Biochemist: The most distinctive residue at this site is a glutamate, the only acidic side chain in a patch that also holds three arginines. The target is a bacterial DUF4286 family protein, and the binder is a nanobody. What are the two chains?

Target sequence: MSDLPEHMLIVTARVDPSVESEWNHWYDAVHLPEILDCPGFLDARRYVTAFDGQREYVTVYRLASPTALDGEIFNARRGWYQFAAHVTATVRAFTALKMETGS
Starting nanobody: QVQLVESGGGLVQPGGSLRLSCVASGFTFSTYPMNWFRQAPGKEREFVAGVNKGGTRTYYADSVKGRFTVSRDDAKNTVYLQMNSLKPEDTGVYYCKRDGYLYAPDLWGQGTQVTVSS

The two are predicted to dock like this:
């Protein structure tokens, strides 16, 4: 619970079943490590729904700050590469909503 | 206006070559990976080739590896597809695409026809 990110990038994806196994292996073995090696990318976890006949994937990246997204290395590495025709995805950035504390 | 415009298609015999161009306008082209897709009559669009930001990585469908080369010239806001050793199976409309990112949506060109026949 103390691990919830202050700043995060959320990637949602659906992938054609015909390449799903290969895409997951590539994502876990190649893509996720390369993104995590970018400045300002601190940690990540992948999630999947277990819906009947439908699978949706979510990746949550913990960011040091929103400026991680401005980095040249990250912007050169983002994308779906050979899987681009088979993946439908959204990519959105969020910052934790602050509770009013009277600061 | 934000757009992608393909050109360079045409009729060519098997074994021939064509070079396609896709010119971008209305957005910062150099910051986006760019992709080529194609669609044969009665079939779904399929990925052909792609190039990342900066041009350091290229990706190809298995059916075109060794015959096609994708490249980009960021000074001209242009992505290219060099197609060699063309086969009748390469016939289709070729599209370039900018993948959506954050609040920028997917963007497709209108396509250029490539016909490979004897």
């Amino acid at each position: 619970m103390s691990d919830l990110p202050e700043h995060m990038l959320i990637v949602t994806a659906r992938v054609d079943p015909s390449v799903e196994s290969e895409w997951n292996h590539w994502y876990d073995a190649v893509h996720l490590p390369e993104i995590l090696d970018c400045p300002g990318f601190l940690d990540a976890r992948r999630y999947v729904t277990a819906f009947d006949g439908q699978r949706e994937y979510v990746t949550v990246y913990r960011l040091a700050s929103p400026t991680a997204l401005d980095g040249e290395i990250f912007n050169a590495r983002r994308g779906w590469y050979q899987f681009a025709a088979h993946v439908t995805a959204t990519v959105r950035a969020f910052t934790a909503l602050k509770m009013e504390t009277g600061s | 206006q934000v757009q992608l415009v393909e050109s360079g298609g045409g009729l060519v015999q098997p074994g021939g070559s064509l070079r396609l161009s896709c010119v971008a306008s209305g957005f910062t082209f150099s910051t986006y990976p760019m992709n080529w897709f194609r669609q044969a009559p009665g079939k779904e669009r399929e990925f052909v080739a792609g190039v990342n930001k900066g041009g350091t990585r290229t990706y190809y469908a298995d059916s075109v590896k060794g015959r096609f080369t994708v490249s980009r010239d960021d000074a001209k806001n242009t992505v290219y597809l060099q197609m060699n050793s063309l086969k009748p199976e390469d016939t289709g409309v070729y599209y370039c695409k900018r993948d959506g990112y954050l609040y920028a949506p997917d963007l497709w060109g209108q396509g250029t026809q490539v016909t490979v026949s004897s």

The glutamate is Glu34 of the target, and the arginines are Arg77, Arg78 and Arg92. Nanobody residues are numbered straight along the chain, not by an antibody scheme. How should I read the results?

Structural biologist: As predictions. The structures and the binding effects alike come from computation, and nothing here has been measured. Each design changes the best one so far, which we call the incumbent. At first that is the starting nanobody.

Biochemist: Begin with the nanobody residue that meets Glu34. Arg57, in CDR2, forms a salt bridge with it, though it also sits near the like charge of target Arg77. The mutation is p.Arg57Gly, which removes the whole side chain. What happens?

Structural biologist: Predicted binding is reduced, so the incumbent stays. The model gives no reliable placement for Gly57, so new contacts can't be read. The likely reason is that glycine has no charge to offer Glu34.

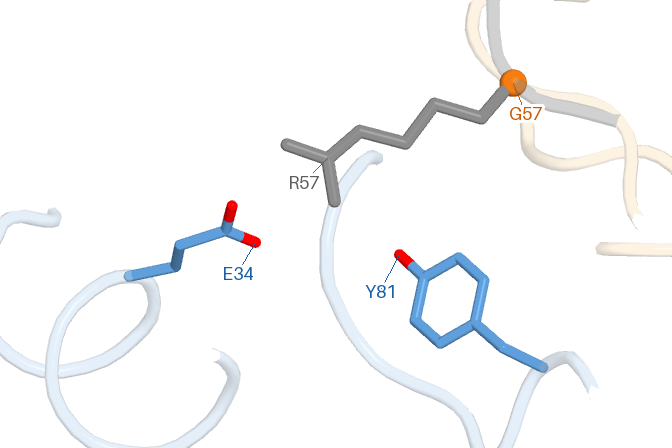
Close-up of p.Arg57Gly laid onto the earlier design's pose, with the old side chain gray, the new one orange, and target residues Glu34 and Tyr81 blue. Dashes in these pictures mark polar contacts in a single prediction; the discussion ignores those that don't recur across predictions.

Biochemist: Now CDR3. Tyr101 of the nanobody lies against Phe74, Arg78 and Val91 of the target. The design carries p.Tyr101Pro, swapping a large aromatic side chain for a small, rigid ring. How does it fare?

Structural biologist: The mutation is predicted to be damaging, and Tyr101 is kept. Pro101 has no trustworthy modelled position. Proline is smaller and not aromatic, so it probably covers less of the surface that tyrosine fills.

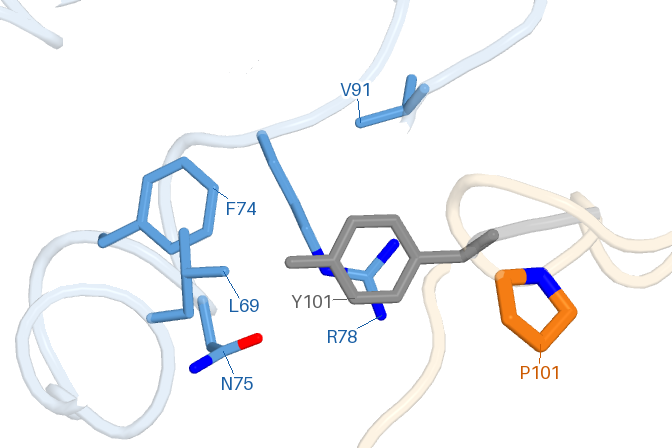
Close-up of p.Tyr101Pro laid onto the earlier design's pose, with target residues Phe74, Arg78 and Val91 among those drawn.

Biochemist: At the same position, p.Tyr101Ser keeps a hydroxyl but loses the ring that rests on Phe74, Arg78 and Val91. Is the hydroxyl enough?

Structural biologist: Apparently not: predicted binding is reduced, and the incumbent is unchanged. The new contacts are too uncertain to describe. Serine is small and polar, which seems a poor replacement for a broad aromatic face.

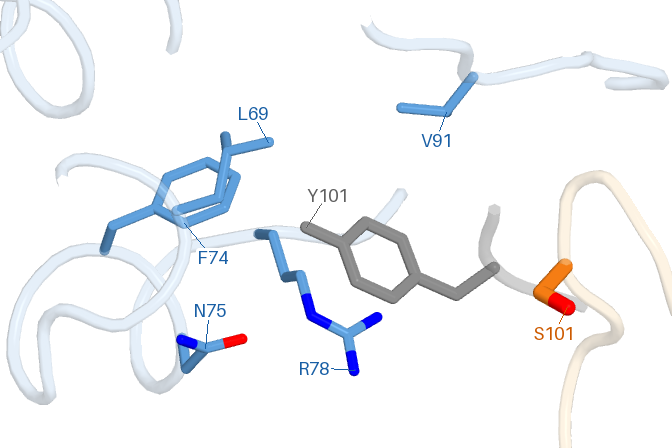
Close-up of p.Tyr101Ser laid onto the earlier design's pose, with target residues Phe74, Arg78 and Val91 among those drawn.

Biochemist: Then consider a greasy side chain. p.Tyr101Val is hydrophobic, as Phe74 and Val91 are, but much shorter than the tyrosine that touches them and Arg78. What does the prediction say?

Structural biologist: This one, too, is predicted to be damaging, so tyrosine remains. Val101 isn't placed with confidence. Being hydrophobic may not make up for the lost size and aromatic ring.

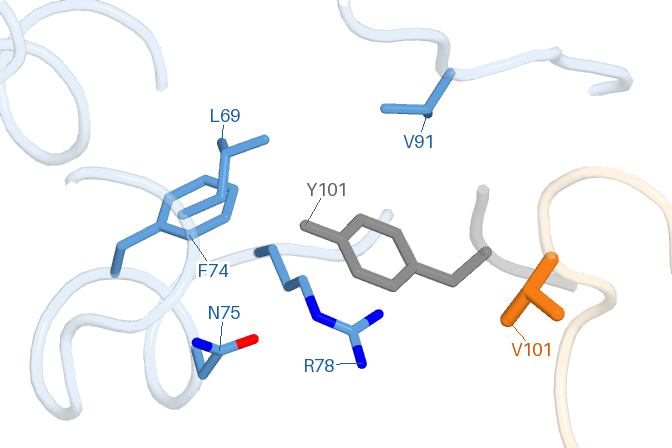
Close-up of p.Tyr101Val laid onto the earlier design's pose, with target residues Phe74, Arg78 and Val91 among those drawn.

Biochemist: p.Tyr101Met answers the size objection in part, since methionine is long, flexible and hydrophobic. It replaces the same tyrosine contacts with Phe74, Arg78 and Val91. Does length help?

Structural biologist: Not by this prediction: binding is reduced, and the incumbent stands. The pose of Met101 is unreliable. What methionine still lacks is an aromatic ring, which may be what this spot rewards.

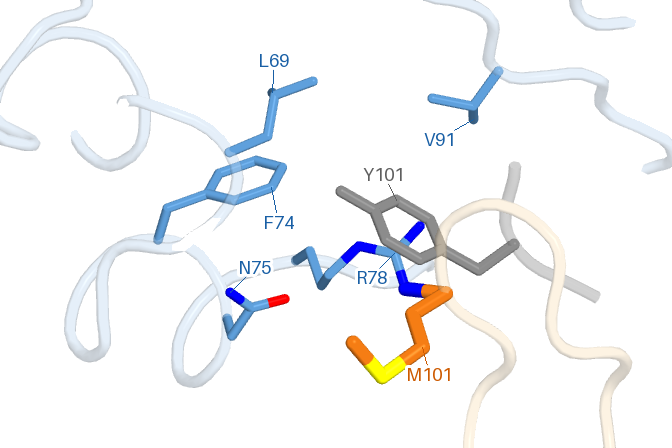
Close-up of p.Tyr101Met, with target residues Phe74, Arg78 and Val91 among those drawn.

Biochemist: Next, two mutations together. p.Tyr32Gln is in CDR1, where the tyrosine only grazes target Arg78. p.Leu102Phe is in CDR3, where the leucine nestles against Val91 and Arg92 and its backbone hydrogen-bonds to Arg92. What is the result?

Structural biologist: Predicted binding is reduced, and neither mutation is carried forward. Neither new residue has a dependable position. Phenylalanine may be too bulky for the leucine's place, but this design can't divide the blame between the two.

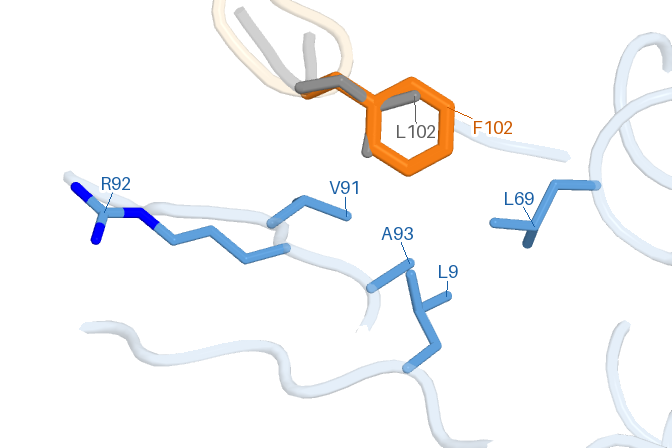
Close-up of p.Leu102Phe, with target residues Val91 and Arg92 among those drawn.

Biochemist: Back to CDR2 and the arginine paired with Glu34. p.Arg57Phe exchanges charge for a large aromatic ring, and also takes a positive charge away from target Arg77. Does that trade pay?

Structural biologist: It is predicted to be damaging, so Arg57 stays. No firm contacts can be assigned to Phe57. Phenylalanine has bulk but no charge, which suggests that filling space doesn't replace the salt bridge to Glu34.

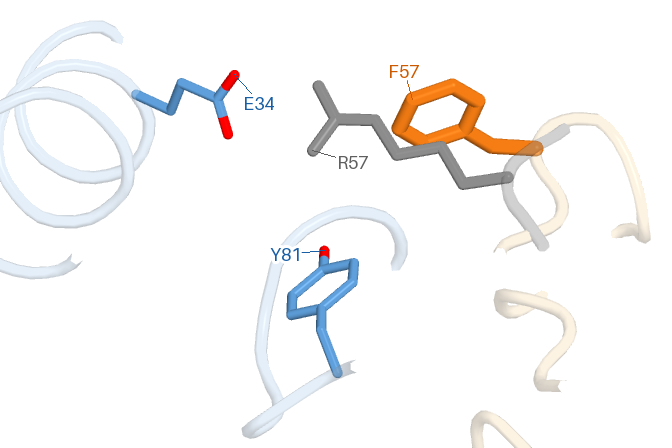
Close-up of p.Arg57Phe, with target residues Glu34 and Tyr81 drawn.

Biochemist: Another pair: p.Pro33Asn in CDR1 and p.Tyr103Ala in CDR3. Pro33 makes only slight contact with target Arg78, while Tyr103 lies against Arg92. What follows?

Structural biologist: Predicted binding is reduced, and both original residues are retained. The model is unsure of both replacements. Alanine is too small to cover Arg92 as tyrosine does, a plausible cause, though the asparagine could also contribute.

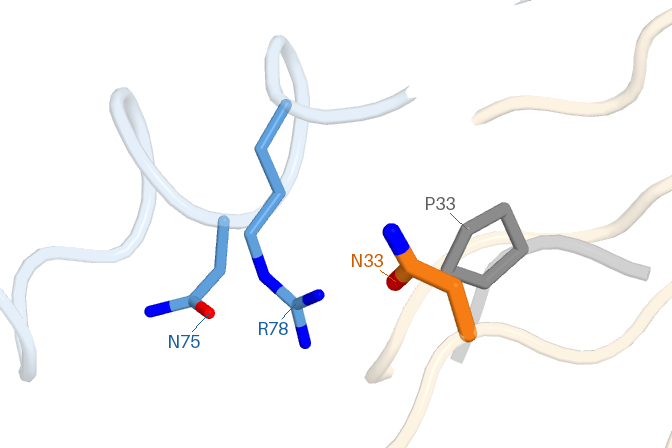
Close-up of p.Pro33Asn, with target residues Asn75 and Arg78 drawn.

Biochemist: Now neighbours in CDR3 change together, p.Tyr101Met and p.Leu102Val. The tyrosine covers Phe74, Arg78 and Val91; the leucine meets Val91 and Arg92, with a backbone hydrogen bond to Arg92. How does the pair do?

Structural biologist: The combination is predicted to be damaging, and the incumbent holds. Neither side chain is confidently placed. p.Tyr101Met alone already lowers predicted binding, so this design doesn't reveal what the valine adds.

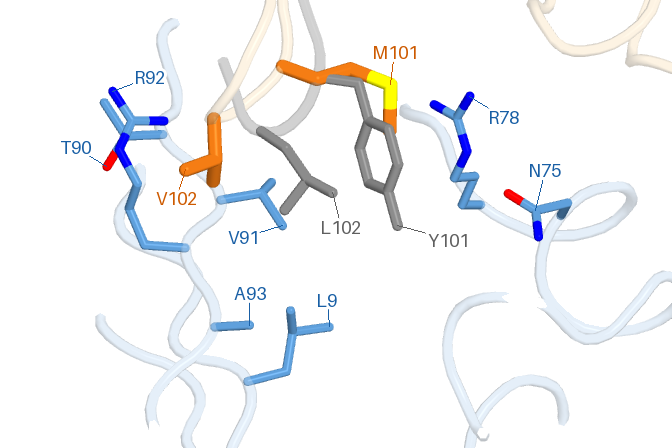
Close-up of p.Tyr101Met and p.Leu102Val laid onto the earlier design's pose, with target residues Arg78, Val91 and Arg92 among those drawn.

Biochemist: What if the positive charge moves? p.Arg57Ile removes it from the residue bridged to Glu34, and p.Tyr101Arg adds one where tyrosine contacts Phe74, Arg78 and Val91.

Structural biologist: Predicted binding is reduced, so neither change is adopted. The modelled contacts are not reliable. Isoleucine can't pair with Glu34, and an arginine at 101 would bring positive charge towards target Arg78. Either could hurt, and their shares can't be separated.

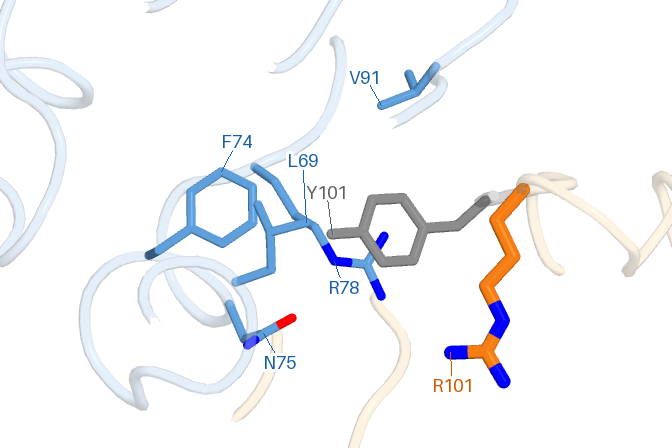
Close-up of p.Tyr101Arg laid onto the earlier design's pose, with target residues Phe74, Arg78 and Val91 among those drawn.

Biochemist: The next design has p.Tyr101Gln and p.Tyr103Trp. The first swaps the ring over Phe74, Arg78 and Val91 for a polar chain; the second enlarges the ring against Arg92. Does the larger ring compensate?

Structural biologist: The pair is predicted to be damaging, and both tyrosines stay. Neither replacement has a clear pose. Glutamine's polar, non-aromatic chain probably suits the Phe74 and Val91 surface badly. The effect of Trp103 by itself remains unknown.

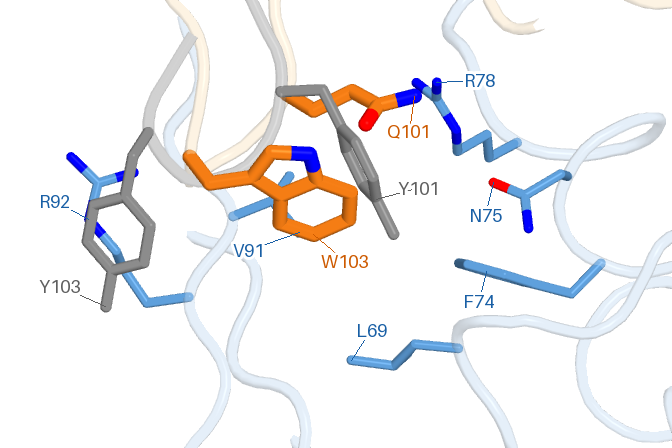
Close-up of p.Tyr101Gln and p.Tyr103Trp laid onto the earlier design's pose, with target residues Phe74, Arg78, Val91 and Arg92 among those drawn.

Biochemist: Here the ring survives. p.Tyr101Phe drops only the hydroxyl from the residue on Phe74, Arg78 and Val91. Alongside it, p.Leu102Thr makes the residue on Val91 and Arg92 smaller and more polar. What now?

Structural biologist: Predicted binding is reduced once more, and the incumbent is kept. The new contacts remain unresolved. Threonine is a weaker hydrophobic partner for Val91, which may explain the loss, but the missing tyrosine hydroxyl can't be excluded.

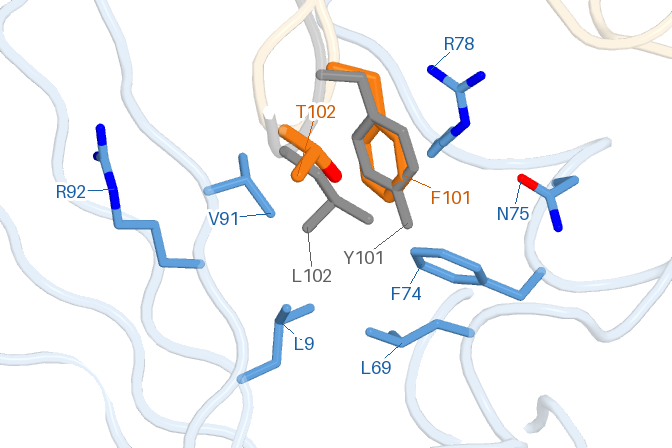
Close-up of p.Tyr101Phe and p.Leu102Thr, with target residues Phe74, Arg78, Val91 and Arg92 among those drawn.

Biochemist: p.Leu102Phe appeared earlier beside a CDR1 change. Now it stands alone, replacing the leucine that touches Val91 and Arg92. Is it acceptable without its companion?

Structural biologist: No, it is predicted to be damaging on its own, so Leu102 remains. Phe102 lacks a confident placement. Since phenylalanine is also hydrophobic, its greater bulk is the likelier problem.

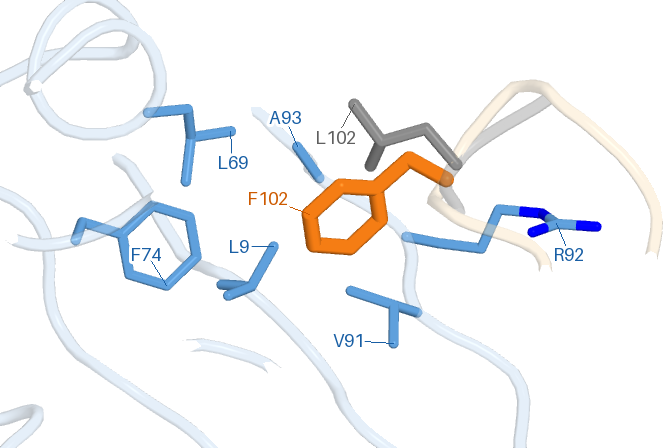
Close-up of p.Leu102Phe laid onto the earlier design's pose, with target residues Val91 and Arg92 among those drawn.

Biochemist: Then go the other way. p.Leu102Val, alone, keeps a hydrophobic side chain at the Val91 and Arg92 contact but makes it slightly smaller. Does that fit?

Structural biologist: Predicted binding is reduced here as well, and leucine is retained. No reliable contacts emerge for Val102. With the larger phenylalanine and the smaller valine both disfavoured, the spot seems particular about size.

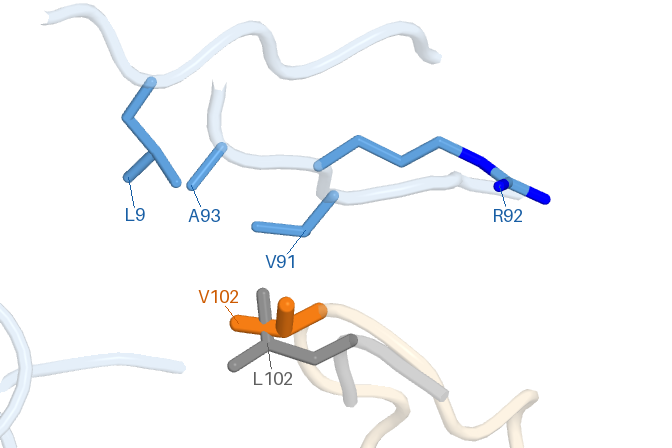
Close-up of p.Leu102Val, with target residues Val91 and Arg92 among those drawn.

Biochemist: In CDR1, p.Tyr32Glu puts a negative charge where the tyrosine only skims target Arg78. Opposite charges should attract. Do they change the outcome?

Structural biologist: Predicted binding is unchanged, so the mutation counts as tolerated but isn't carried forward. The model does show a new salt bridge between Glu32 and Arg78. Perhaps the gain in charge pairing is offset by the loss of the aromatic ring; the contacts alone don't settle it.

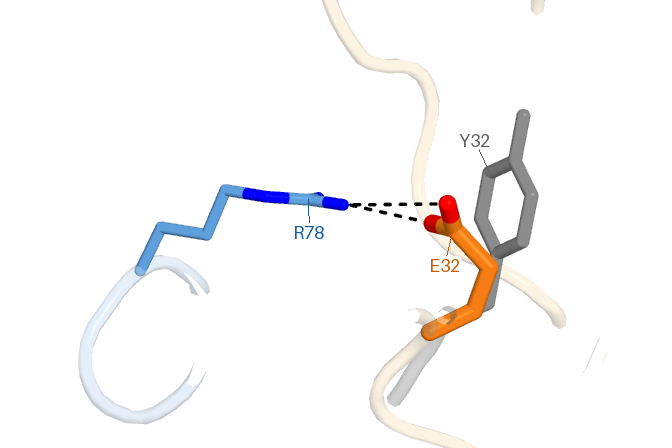
Close-up of p.Tyr32Glu, with target residue Arg78 drawn.

Biochemist: Tyr59, in CDR2, rests against target Tyr81. The mutation p.Tyr59Trp offers a larger aromatic side chain that can still hydrogen-bond. What does it do?

Structural biologist: Predicted binding is improved, and this design becomes the incumbent. Trp59 still lies against Tyr81, and its side chain now hydrogen-bonds to that residue's backbone. The larger ring and the added polar contact plausibly both help.

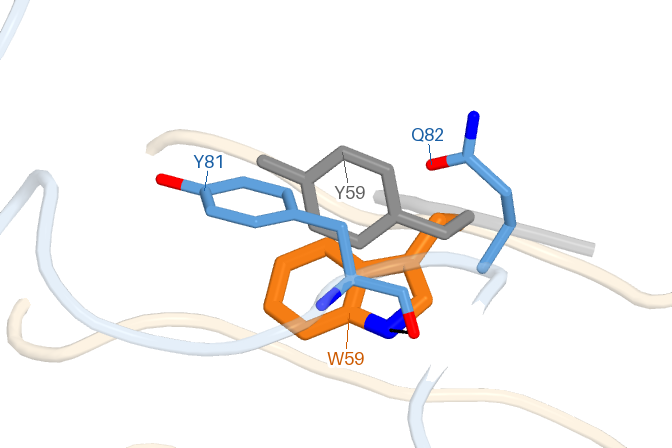
Close-up of p.Tyr59Trp, with target residues Tyr81 and Gln82 drawn.

Biochemist: With Trp59 in place, the next design adds p.Lys53Arg and p.Tyr101Ile. Lys53, in CDR2, touches target Asn75, and Tyr101 still covers Phe74, Arg78 and Val91. Is this pair compatible with the new incumbent?

Structural biologist: It is predicted to be strongly damaging, with a large drop, so neither mutation is kept. Neither residue is placed reliably. Isoleucine has no aromatic ring, in line with the other losses at 101, but Arg53 may share responsibility.

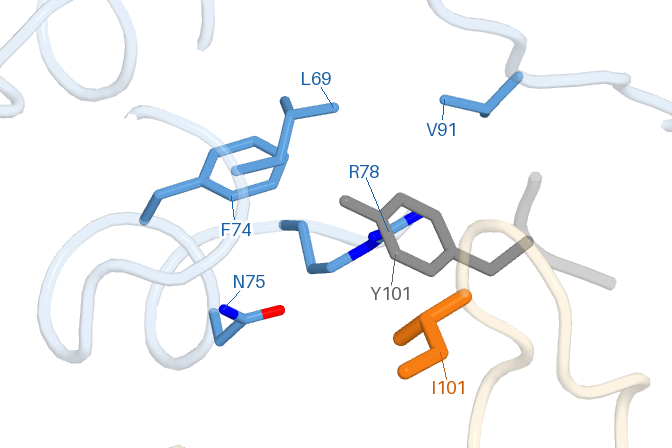
Close-up of p.Tyr101Ile, with target residues Phe74, Arg78 and Val91 among those drawn.

Biochemist: Now p.Asn35Trp in CDR1, with p.Lys53Gly in CDR2. Asn35 has only a marginal contact with target Ala84, and Lys53 lies on Asn75. One side chain grows greatly while the other disappears. What is the balance?

Structural biologist: Together they are predicted to be advantageous, and both enter the incumbent. Trp35 reaches Gly79, Tyr81 and Ala84, while Gly53 has only a light touch on Asn75 and Ala76. Nearby, Thr31 gains contact with Asn75, and Tyr32 and Pro33 with Arg78, but Arg57 loses a hydrogen bond to Tyr81. The broad new aromatic surface is a likely contributor, though the two mutations aren't tested apart.

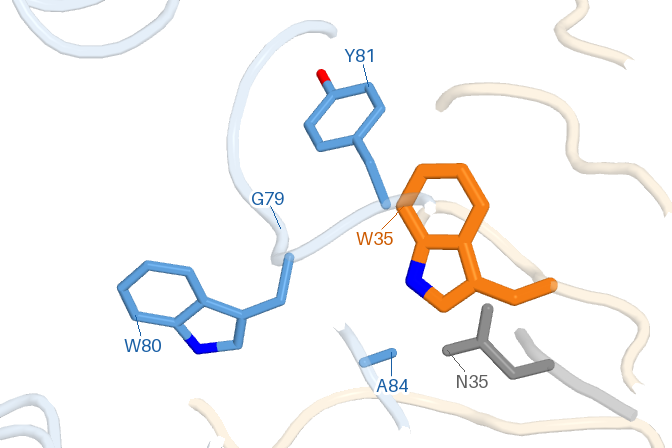
Close-up of p.Asn35Trp, with target residues Gly79, Trp80, Tyr81 and Ala84 drawn.

Biochemist: The incumbent now has Trp35, Gly53 and Trp59. Asn52, in CDR2, touches target Ala76 and uses its side chain to hydrogen-bond to that residue's backbone. p.Asn52Val gives up that bond for a hydrophobic side chain. Is it worth it?

Structural biologist: Predicted binding is greatly improved, and the mutation is kept. Val52 touches both Ala76 and Tyr81. Elsewhere, Arg57 regains its hydrogen bond to Tyr81 and is no longer close to Arg77's like charge, while Trp59 hydrogen-bonds to Gln82. A hydrophobic residue probably suits Ala76 and the ring of Tyr81 better than asparagine does.

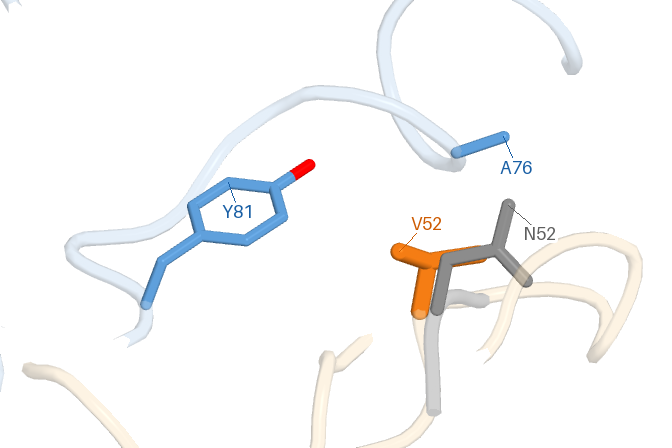
Close-up of p.Asn52Val, with target residues Ala76 and Tyr81 drawn.

Biochemist: Where does that leave the best design?

Structural biologist: It is this last one, carrying p.Asn35Trp, p.Asn52Val, p.Lys53Gly and p.Tyr59Trp. Its predicted binding is far better than the starting nanobody's, and its modelled interface is confident. Whether it really binds is unknown.

Final nanobody: QVQLVESGGGLVQPGGSLRLSCVASGFTFSTYPMWWFRQAPGKEREFVAGVVGGGTRTWYADSVKGRFTVSRDDAKNTVYLQMNSLKPEDTGVYYCKRDGYLYAPDLWGQGTQVTVSS

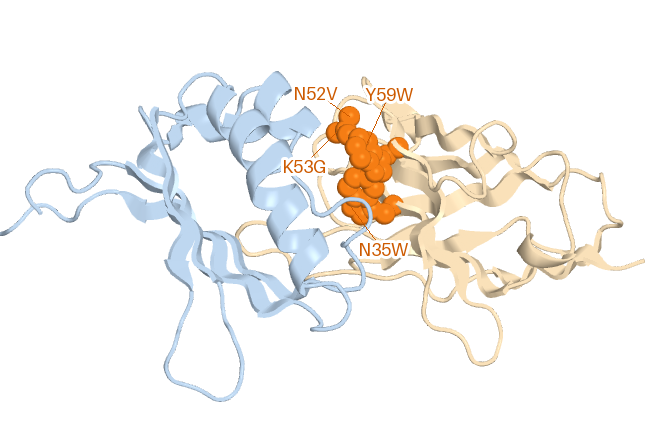
The whole final complex, with the target pale blue, the binder pale orange, and the side chains that differ from the start shown as orange spheres.

Biochemist: So what does this target want from a binder?

Structural biologist: The predictions favor a positive charge facing Glu34. Arg57 supplies it, and the neutral replacements tested there, glycine and phenylalanine alone and isoleucine in a pair, all lower predicted binding.

Around Tyr81, they favor hydrophobic and aromatic cover: tryptophan at 59 and valine at 52. Tryptophan at 35 looks promising too, but it was tested only together with glycine at 53.

In CDR3, keep tyrosine at 101, over Phe74, Arg78 and Val91. Proline, serine, valine and methionine each do worse alone. Phenylalanine was tried only beside a change at 102, so the hydroxyl's value is unsettled. Keep leucine at 102, against Val91 and Arg92, because both a larger and a smaller hydrophobic residue are disfavoured.

Biochemist: And where is there room, or doubt?

Structural biologist: Position 32 tolerates glutamate, but its salt bridge to Arg78 brings no predicted gain. Positions 33, 53 and 103 were changed only in pairs, so their own preferences remain open. Above all, avoid removing the charge at 57, losing the aromatic ring at 101, or altering the size of the side chain at 102.